The target is an ABC transporter from Bifidobacterium, possibly just one domain of it.

Target sequence: MISKIALISERSMRDLVYADDGSGESNIDFLFNMQTPEGRPWPHELTVHVEIRPEKAPNDSEPVFSADVCYAVAFSGEKVSDKLTPEMLADLWPYVRPELVVQLRRYDLSSAILPLSIGFEAGGHR

Starting binder sequence: MSERIRRALDMLRALRAQDPRLLDHIIVLLSADPDDPDPRVVPIPFEYEGGRYTLFLGLDLYAGLSEEERAEIIAEVRRIFEEARRQ

Here is the predicted structure of the unmutated complex.
Amino acid sequence: MISKIALISERSMRDLVYADDGSGESNIDFLFNMQTPEGRPWPHELTVHVEIRPEKAPNDSEPVFSADVCYAVAFSGEKVSDKLTPEMLADLWPYVRPELVVQLRRYDLSSAILPLSIGFEAGGHR
Amino acid sequence: MSERIRRALDMLRALRAQDPRLLDHIIVLLSADPDDPDPRVVPIPFEYEGGRYTLFLGLDLYAGLSEEERAEIIAEVRRIFEEARRQ
Repeated sequence: MISKIALISERSMRDLVYADDGSGESNIDFLFNMQTPEGRPWPHELTVHVEIRPEKAPNDSEPVFSADVCYAVAFSGEKVSDKLTPEMLADLWPYVRPELVVQLRRYDLSSAILPLSIGFEAGGHR
Repeated sequence: MSERIRRALDMLRALRAQDPRLLDHIIVLLSADPDDPDPRVVPIPFEYEGGRYTLFLGLDLYAGLSEEERAEIIAEVRRIFEEARRQ
């Protein structure tokens, strides 16, 4: 269970160089990484990286939107992992999503592309 | 390997090259359908040089992948780790 969470850094940008051809569909990609850094006051730091691209954009094009948000996180309970688990991701997303909504709105971009929740599916479990 | 998965792996490669400490776990959610407010990710565990890692793929990308295709994706992730380690 999350006992403490605080935003410690953020960075975002909107790139207007790529011309949207009007296809209307976009892809959003997330990368989550959790570390247990030495010499830091909180036990964990979560980094979330987000990129949005038009679905038909060239692979080597810049995203139309990118963001990095970093949180300091502390968990309560006995099974605190050094590595991000599906359960931790699901618990963290409700804190991450509002920040991404704010970031998108600052750039006059719709937040409708963001999931309301992220869960895990048992298709790869055992 | 689909173009969407290739793009996500290229993103991982670029981020790993910037900071090799960043990537203990990878979450790839490659589809944000406005009509699907609750997408799911599938955890795919793997090992690299004695460490344990988990690749998370969006369910819509995971569906329809054979075991061979999943192994190929993991092999590519391992190559990305190896490239970053040598820098």

All structures and binding effects here are inferred by computation, not measured.

Problem: With the starting binder as the template, does changing its arginine 7 to leucine and proline 43 to asparagine improve affinity?

Solution: No, predicted affinity drops sharply. In the first helix, Arg7 hydrogen-bonds to target Asn59 and lies against target Arg53 despite their like charges; the strand residue Pro43 touches target Pro86. Leucine cannot supply that hydrogen bond, but without a reliable pose the cause stays uncertain.

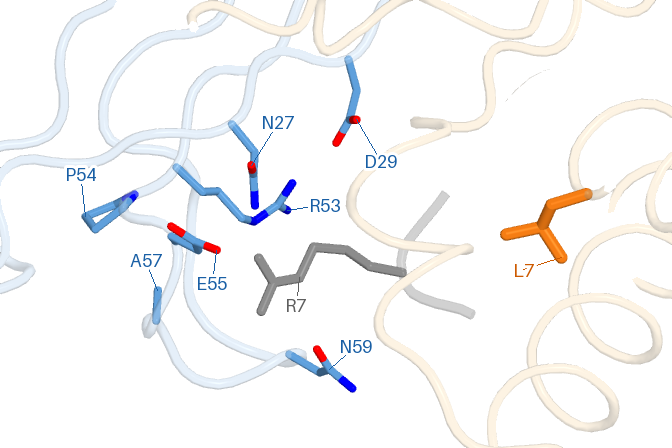
Arginine 7 to leucine near target Arg53 and Asn59, with the old side chain gray, the new one orange and target residues blue. In every panel, a dashed line is a polar contact in that particular model; the text follows the consensus of the predictions, so the two can differ.

Problem: Should I prioritize arginine 7 to glutamate with aspartate 24 to isoleucine?

Solution: No, predicted binding falls steeply. Glutamate might seem to suit target Arg53, and the loop residue Asp24 only grazes the target, yet no dependable pose emerges to explain the loss.

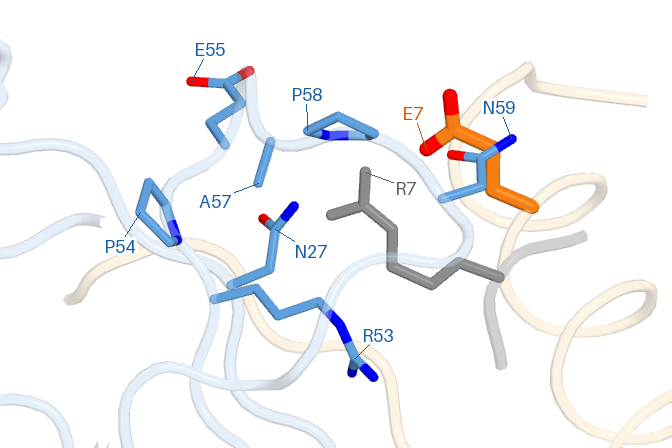
Arginine 7 to glutamate near target Arg53, Glu55 and Asn59.

Problem: Comment on arginine 7 to proline, leucine 15 to valine and leucine 29 to tyrosine.

Solution: They strongly disfavor predicted binding, leaving the pose unresolved. Proline may disrupt the helix, while the other substitutions alter residues resting on target Leu31 and His49 (Leu15) and Phe30 and Ile118 (Leu29).

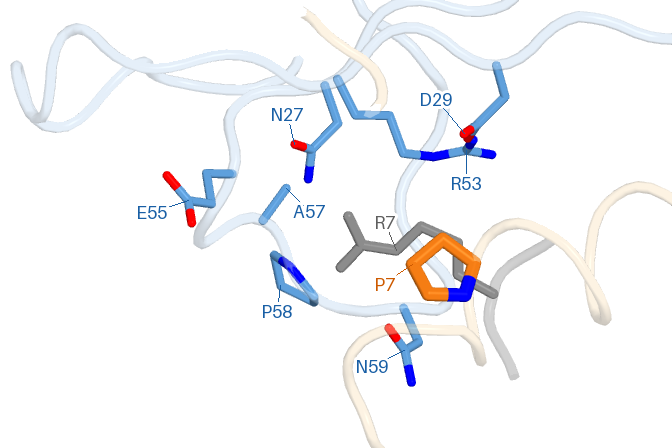
Arginine 7 to proline near target Arg53 and Asn59.

Problem: Does leucine 23 to phenylalanine with alanine 32 to phenylalanine improve affinity?

Solution: No, predicted affinity is about steady. Loop position 23 makes no lasting contact either way. On the first strand, Phe32 reaches target Phe30, Pro115 and Ile118, but a lost backbone hydrogen bond to target Ser117 may offset this.

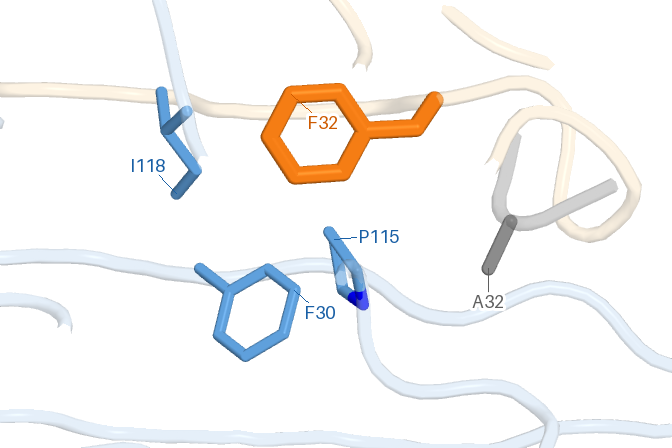
Alanine 32 to phenylalanine beside target Phe30, Pro115 and Ile118.

Problem: Should I prioritize isoleucine 26 to phenylalanine with alanine 32 to methionine?

Solution: There is no particular reason to; predicted binding barely changes. Met32 gains contact with target Pro115, while strand position 26 gives up its packing against target Leu31.

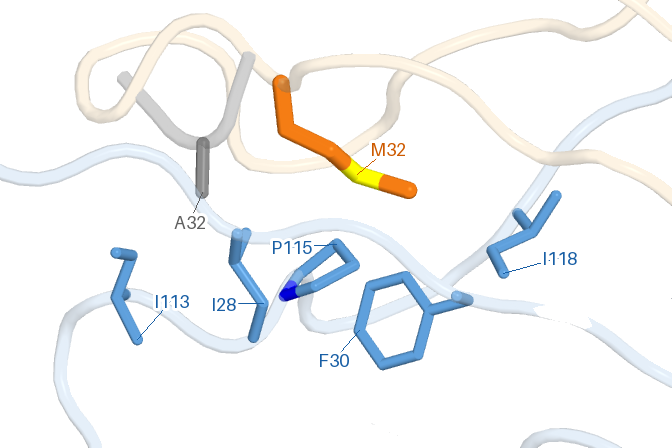
Alanine 32 to methionine near target Ile28 and Pro115.

Problem: Comment on methionine 11 to phenylalanine with valine 42 to isoleucine.

Solution: They disfavor predicted binding. Met11 reaches from the helix across target Asp29, Leu31, His49 and Glu51, and Val42 touches target Gly123. A rigid ring may fit worse than flexible methionine, though no trustworthy pose confirms this.

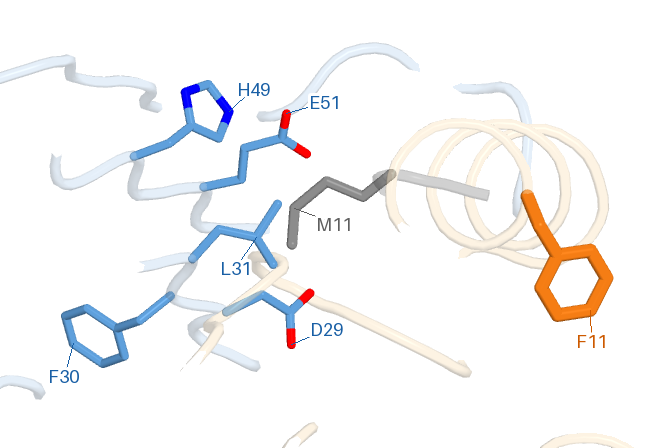
Methionine 11 to phenylalanine near target Asp29, Leu31, His49 and Glu51.

Problem: Do leucine 22 to phenylalanine, proline 39 to asparagine and arginine 40 to glutamine raise affinity?

Solution: No, expected affinity is steady. Among these loop residues, Phe22 adds contacts with target Leu31 and Thr47, Asn39 adds a backbone hydrogen bond to target Ser117, and Gln40 loses target Glu121. Extra contacts need not bring a gain.

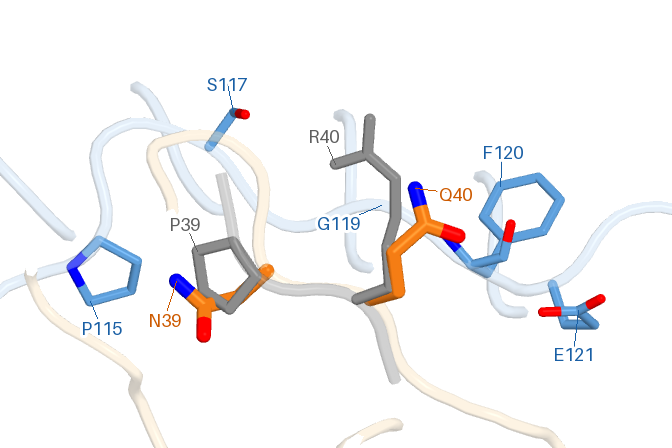
Proline 39 to asparagine and arginine 40 to glutamine near target Pro115, Ser117, Gly119 and Glu121.

Problem: Is valine 41 to leucine with proline 43 to aspartate worth prioritizing?

Solution: Not especially; predicted binding is much the same. Leu41 keeps the second strand's backbone hydrogen bonds to target Gly119 and Glu121. Asp43 loses target Pro86, apparently at little cost.

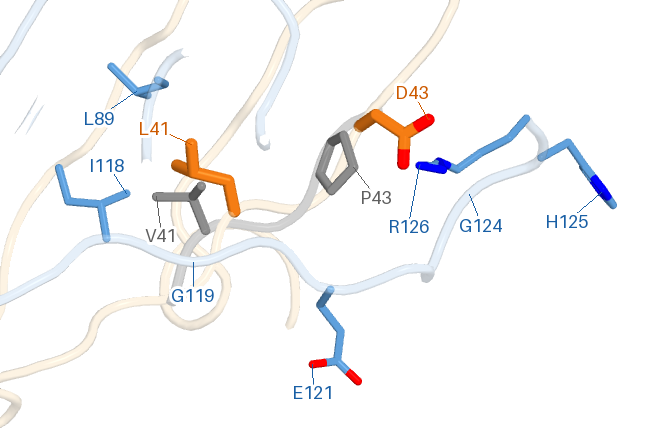
Valine 41 to leucine and proline 43 to aspartate near target Ile118, Gly119, Glu121 and His125.

Problem: Comment on leucine 15 to lysine with alanine 32 to glycine.

Solution: They favor predicted binding, and this design becomes the template. Lysine's long stem preserves packing on target Leu31 and His49, while its charged tip adds a salt bridge to target Asp68. That plausibly helps, although Gly32, which skims target Ser26 and Ile28, may contribute.

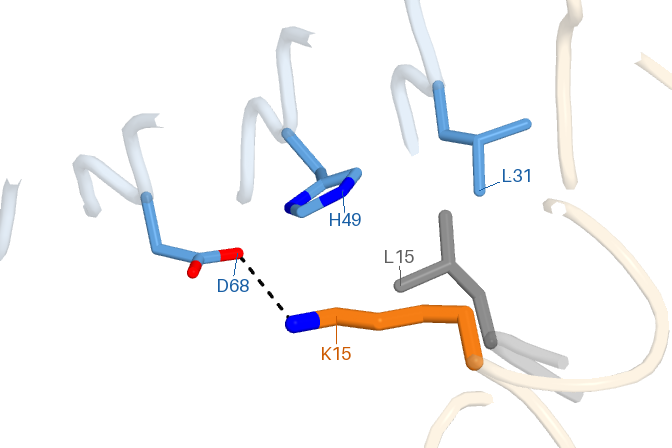
Leucine 15 to lysine beside target Leu31, His49 and Asp68.

Problem: Do methionine 11 to histidine, lysine 15 to threonine and serine 31 to isoleucine improve affinity?

Solution: No, predicted affinity drops. The pose shifts, with His11 hydrogen-bonding to target His49 and Ile31 meeting target Phe30 and Ile118. Short, neutral Thr15 forfeits both its packing and the salt bridge, a likely cost.

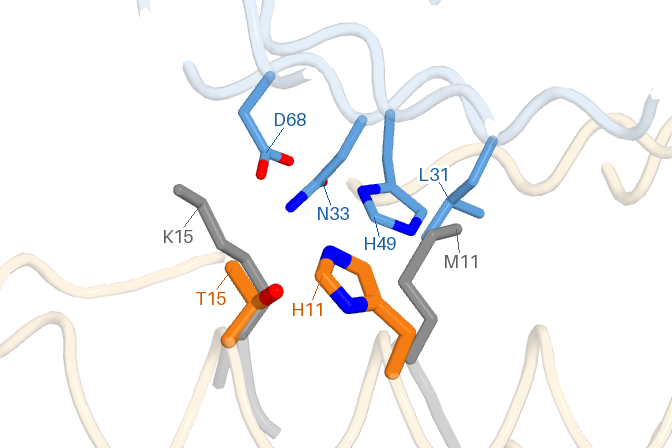
Methionine 11 to histidine and lysine 15 to threonine near target Leu31, His49 and Asp68.

Problem: Should I prioritize leucine 22 to phenylalanine with leucine 30 to methionine?

Solution: Yes, predicted binding rises greatly, making this the template. Phe22 settles against target Asn33 and Thr47. Strand position 30 trades contact with target Asp29 for packing on Ile28 and Pro115 and a backbone hydrogen bond to Ile28. Binder His25 also pairs with the backbone of target Phe32, suggesting better strand pairing. Phe22 brought no gain in an earlier combination, so Met30 may matter, but neither is tested alone.

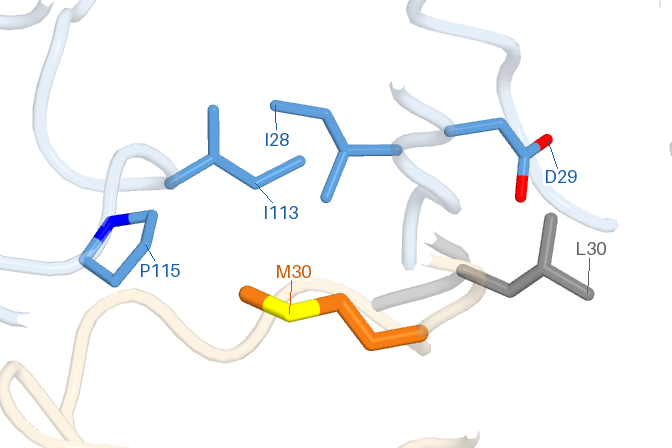
Leucine 30 to methionine beside target Ile28, Asp29 and Pro115.

Problem: Comment on methionine 11 to phenylalanine with phenylalanine 22 to leucine.

Solution: They strongly disfavor predicted binding. Phe11 loses target Asp29 and Glu51, and Leu22 exchanges target Asn33 and Thr47 for Gln35. The binder moves, pulling Lys15 off target Leu31 and His49.

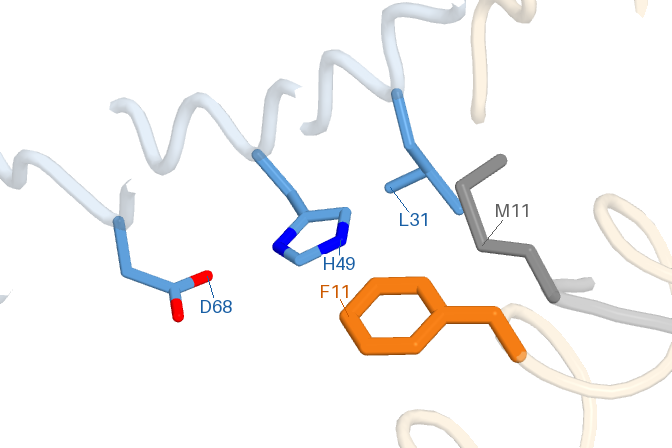
Methionine 11 to phenylalanine near target Leu31, His49 and Asp68.

Problem: Do arginine 4 to glutamate, lysine 15 to asparagine and isoleucine 26 to alanine improve affinity?

Solution: No, computed affinity drops, and the pose shifts. The helix loses its salt bridges to target Asp29 and Asp68. Ile26 nestles among target Phe32, Leu84, Pro86 and Leu89, whereas little Ala26 retains only Leu84. Any of these losses could matter.

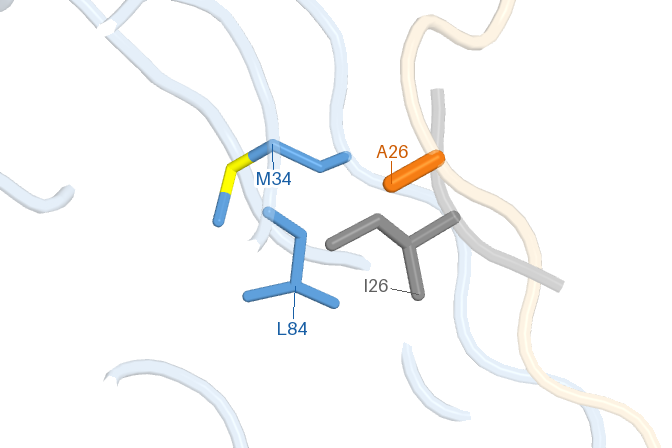
Isoleucine 26 to alanine near target Met34 and Leu84.

Problem: Should I prioritize methionine 30 to leucine with glycine 32 to glutamate?

Solution: No, predicted binding falls sharply. Backbone hydrogen bonds to target Ile28 and Ser26 disappear, and Glu32 approaches the similarly charged target Glu55. Weakened strand pairing and repulsion are both plausible causes.

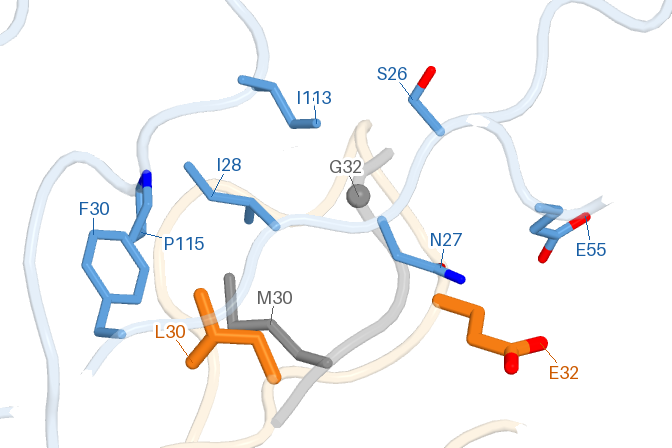
Methionine 30 to leucine and glycine 32 to glutamate near target Ser26, Ile28, Glu55 and Pro115.

Problem: Comment on leucine 23 to valine, isoleucine 26 to tyrosine and proline 34 to leucine.

Solution: They heavily disfavor predicted binding. Leu34 reaches target Ile113 from its loop, but in the shifted pose Val23 loses its backbone hydrogen bond to target Asn33 and Tyr26 merely brushes target Phe32. Tyrosine may be too bulky and polar for that hydrophobic patch.

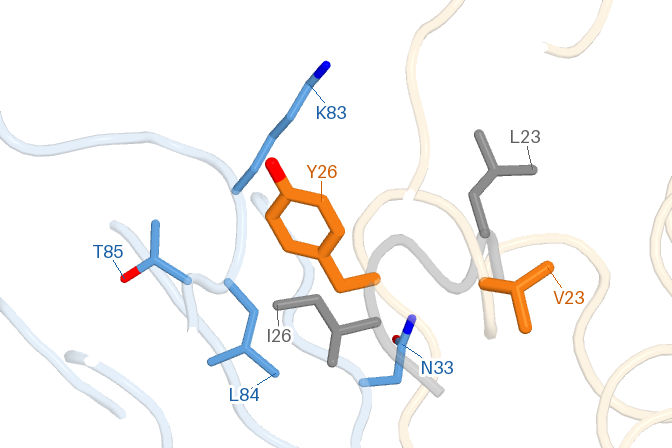
Isoleucine 26 to tyrosine and leucine 23 to valine near target Asn33, Lys83 and Leu84.

Problem: Does arginine 4 to leucine with isoleucine 26 to valine improve affinity?

Solution: No, predicted affinity drops steeply. Leu4 cannot form the salt bridge to target Asp29. As the binder shifts, Val26 touches only target Lys83 and Leu84 and loses its backbone pairing with target Phe32, so even this conservative substitution may be costly.

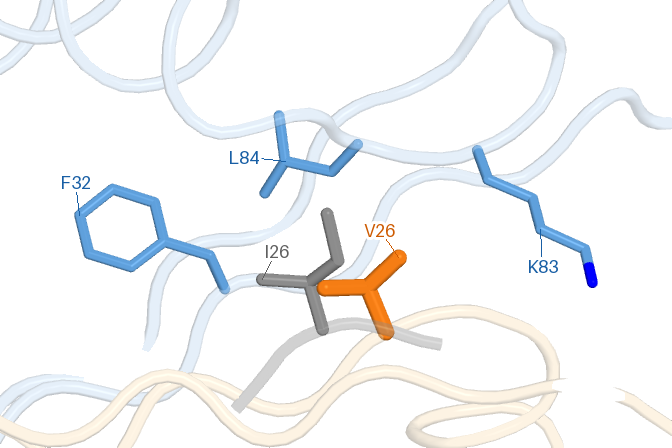
Isoleucine 26 to valine near target Phe32, Lys83 and Leu84.

Problem: Should I prioritize lysine 15 to arginine, phenylalanine 22 to arginine and leucine 29 to phenylalanine?

Solution: Yes, predicted binding rises, and this design becomes the template. Arg15 keeps lysine's packing and salt bridge, and Phe29 still rests on target Asp29. Arg22 lies along target Asn33 and Gln35 and hydrogen-bonds to Thr47. It plausibly suits this polar patch, though the credit cannot be separated.

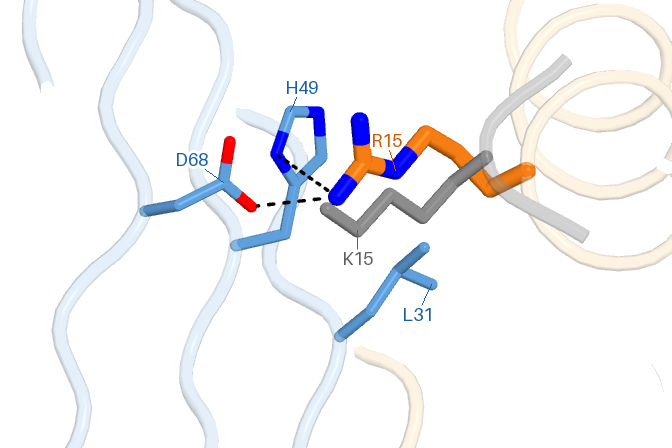
Lysine 15 to arginine beside target Leu31, His49 and Asp68.

Problem: Comment on arginine 15 to leucine, histidine 25 to aspartate and isoleucine 26 to valine.

Solution: They strongly disfavor predicted binding. Leu15 gives up the salt bridge to target Asp68. Positions 25 and 26 switch backbone partners from target Phe32 to Met34, suggesting a slipped strand, and Val26 keeps only target Leu89 from its hydrophobic patch.

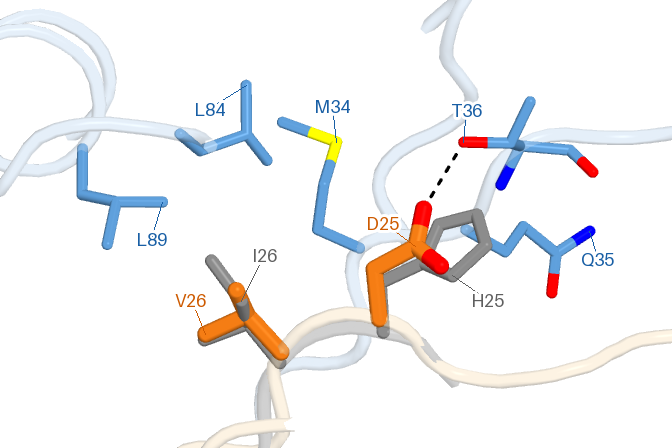
Isoleucine 26 to valine and histidine 25 to aspartate near target Met34, Thr36 and Leu89.

Problem: Do methionine 11 to phenylalanine, arginine 22 to leucine and methionine 30 to proline improve affinity?

Solution: No, predicted affinity drops sharply. Phe11 adds contact with target His49, but Leu22 loses the hydrogen bond to target Thr47. Pro30, lacking a backbone amide hydrogen, no longer pairs with target Ile28, which probably weakens the strand's hold.

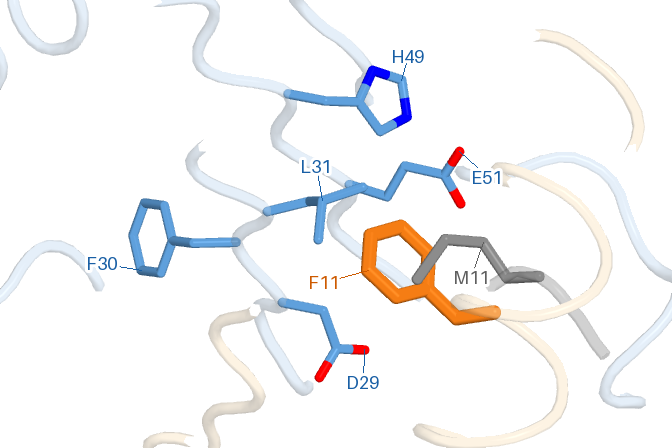
Methionine 11 to phenylalanine near target Asp29, Leu31, His49 and Glu51.

The best design, predicted to bind far better than the start, carries Arg15, Arg22, Phe29, Met30 and Gly32.

Final binder sequence: MSERIRRALDMLRARRAQDPRRLDHIIVFMSGDPDDPDPRVVPIPFEYEGGRYTLFLGLDLYAGLSEEERAEIIAEVRRIFEEARRQ

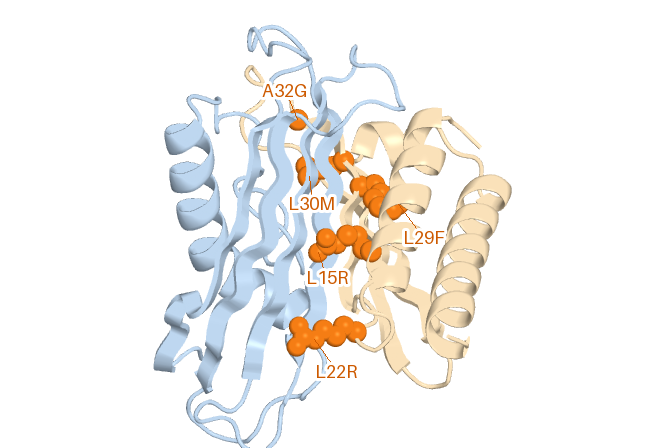
The final complex, with the target pale blue, the binder pale orange and side chains that differ from the start as orange spheres.

The predictions favor a binder strand whose residues 25 to 32 pair with the target backbone from Ser26 to Phe32. Along it, they favor His25 against target Lys83 and Leu84, isoleucine at 26 for the hydrophobic patch around target Phe32 and Leu89, methionine at 30 against target Ile28 and Pro115, and glycine at 32. On the helix, they favor long, positive side chains at 4 and 15, facing target Asp29 and Asp68, with Arg7 and flexible Met11 retained. At loop position 22, they favor a large residue reaching target Asn33 and Thr47, with arginine also offering a hydrogen bond.

Designs predicted to fare worse include those with phenylalanine at 11, short neutral residues at 15, smaller residues or tyrosine at 26, proline at 30 or glutamate at 32. These substitutions all come in combinations, so each warning is an inference.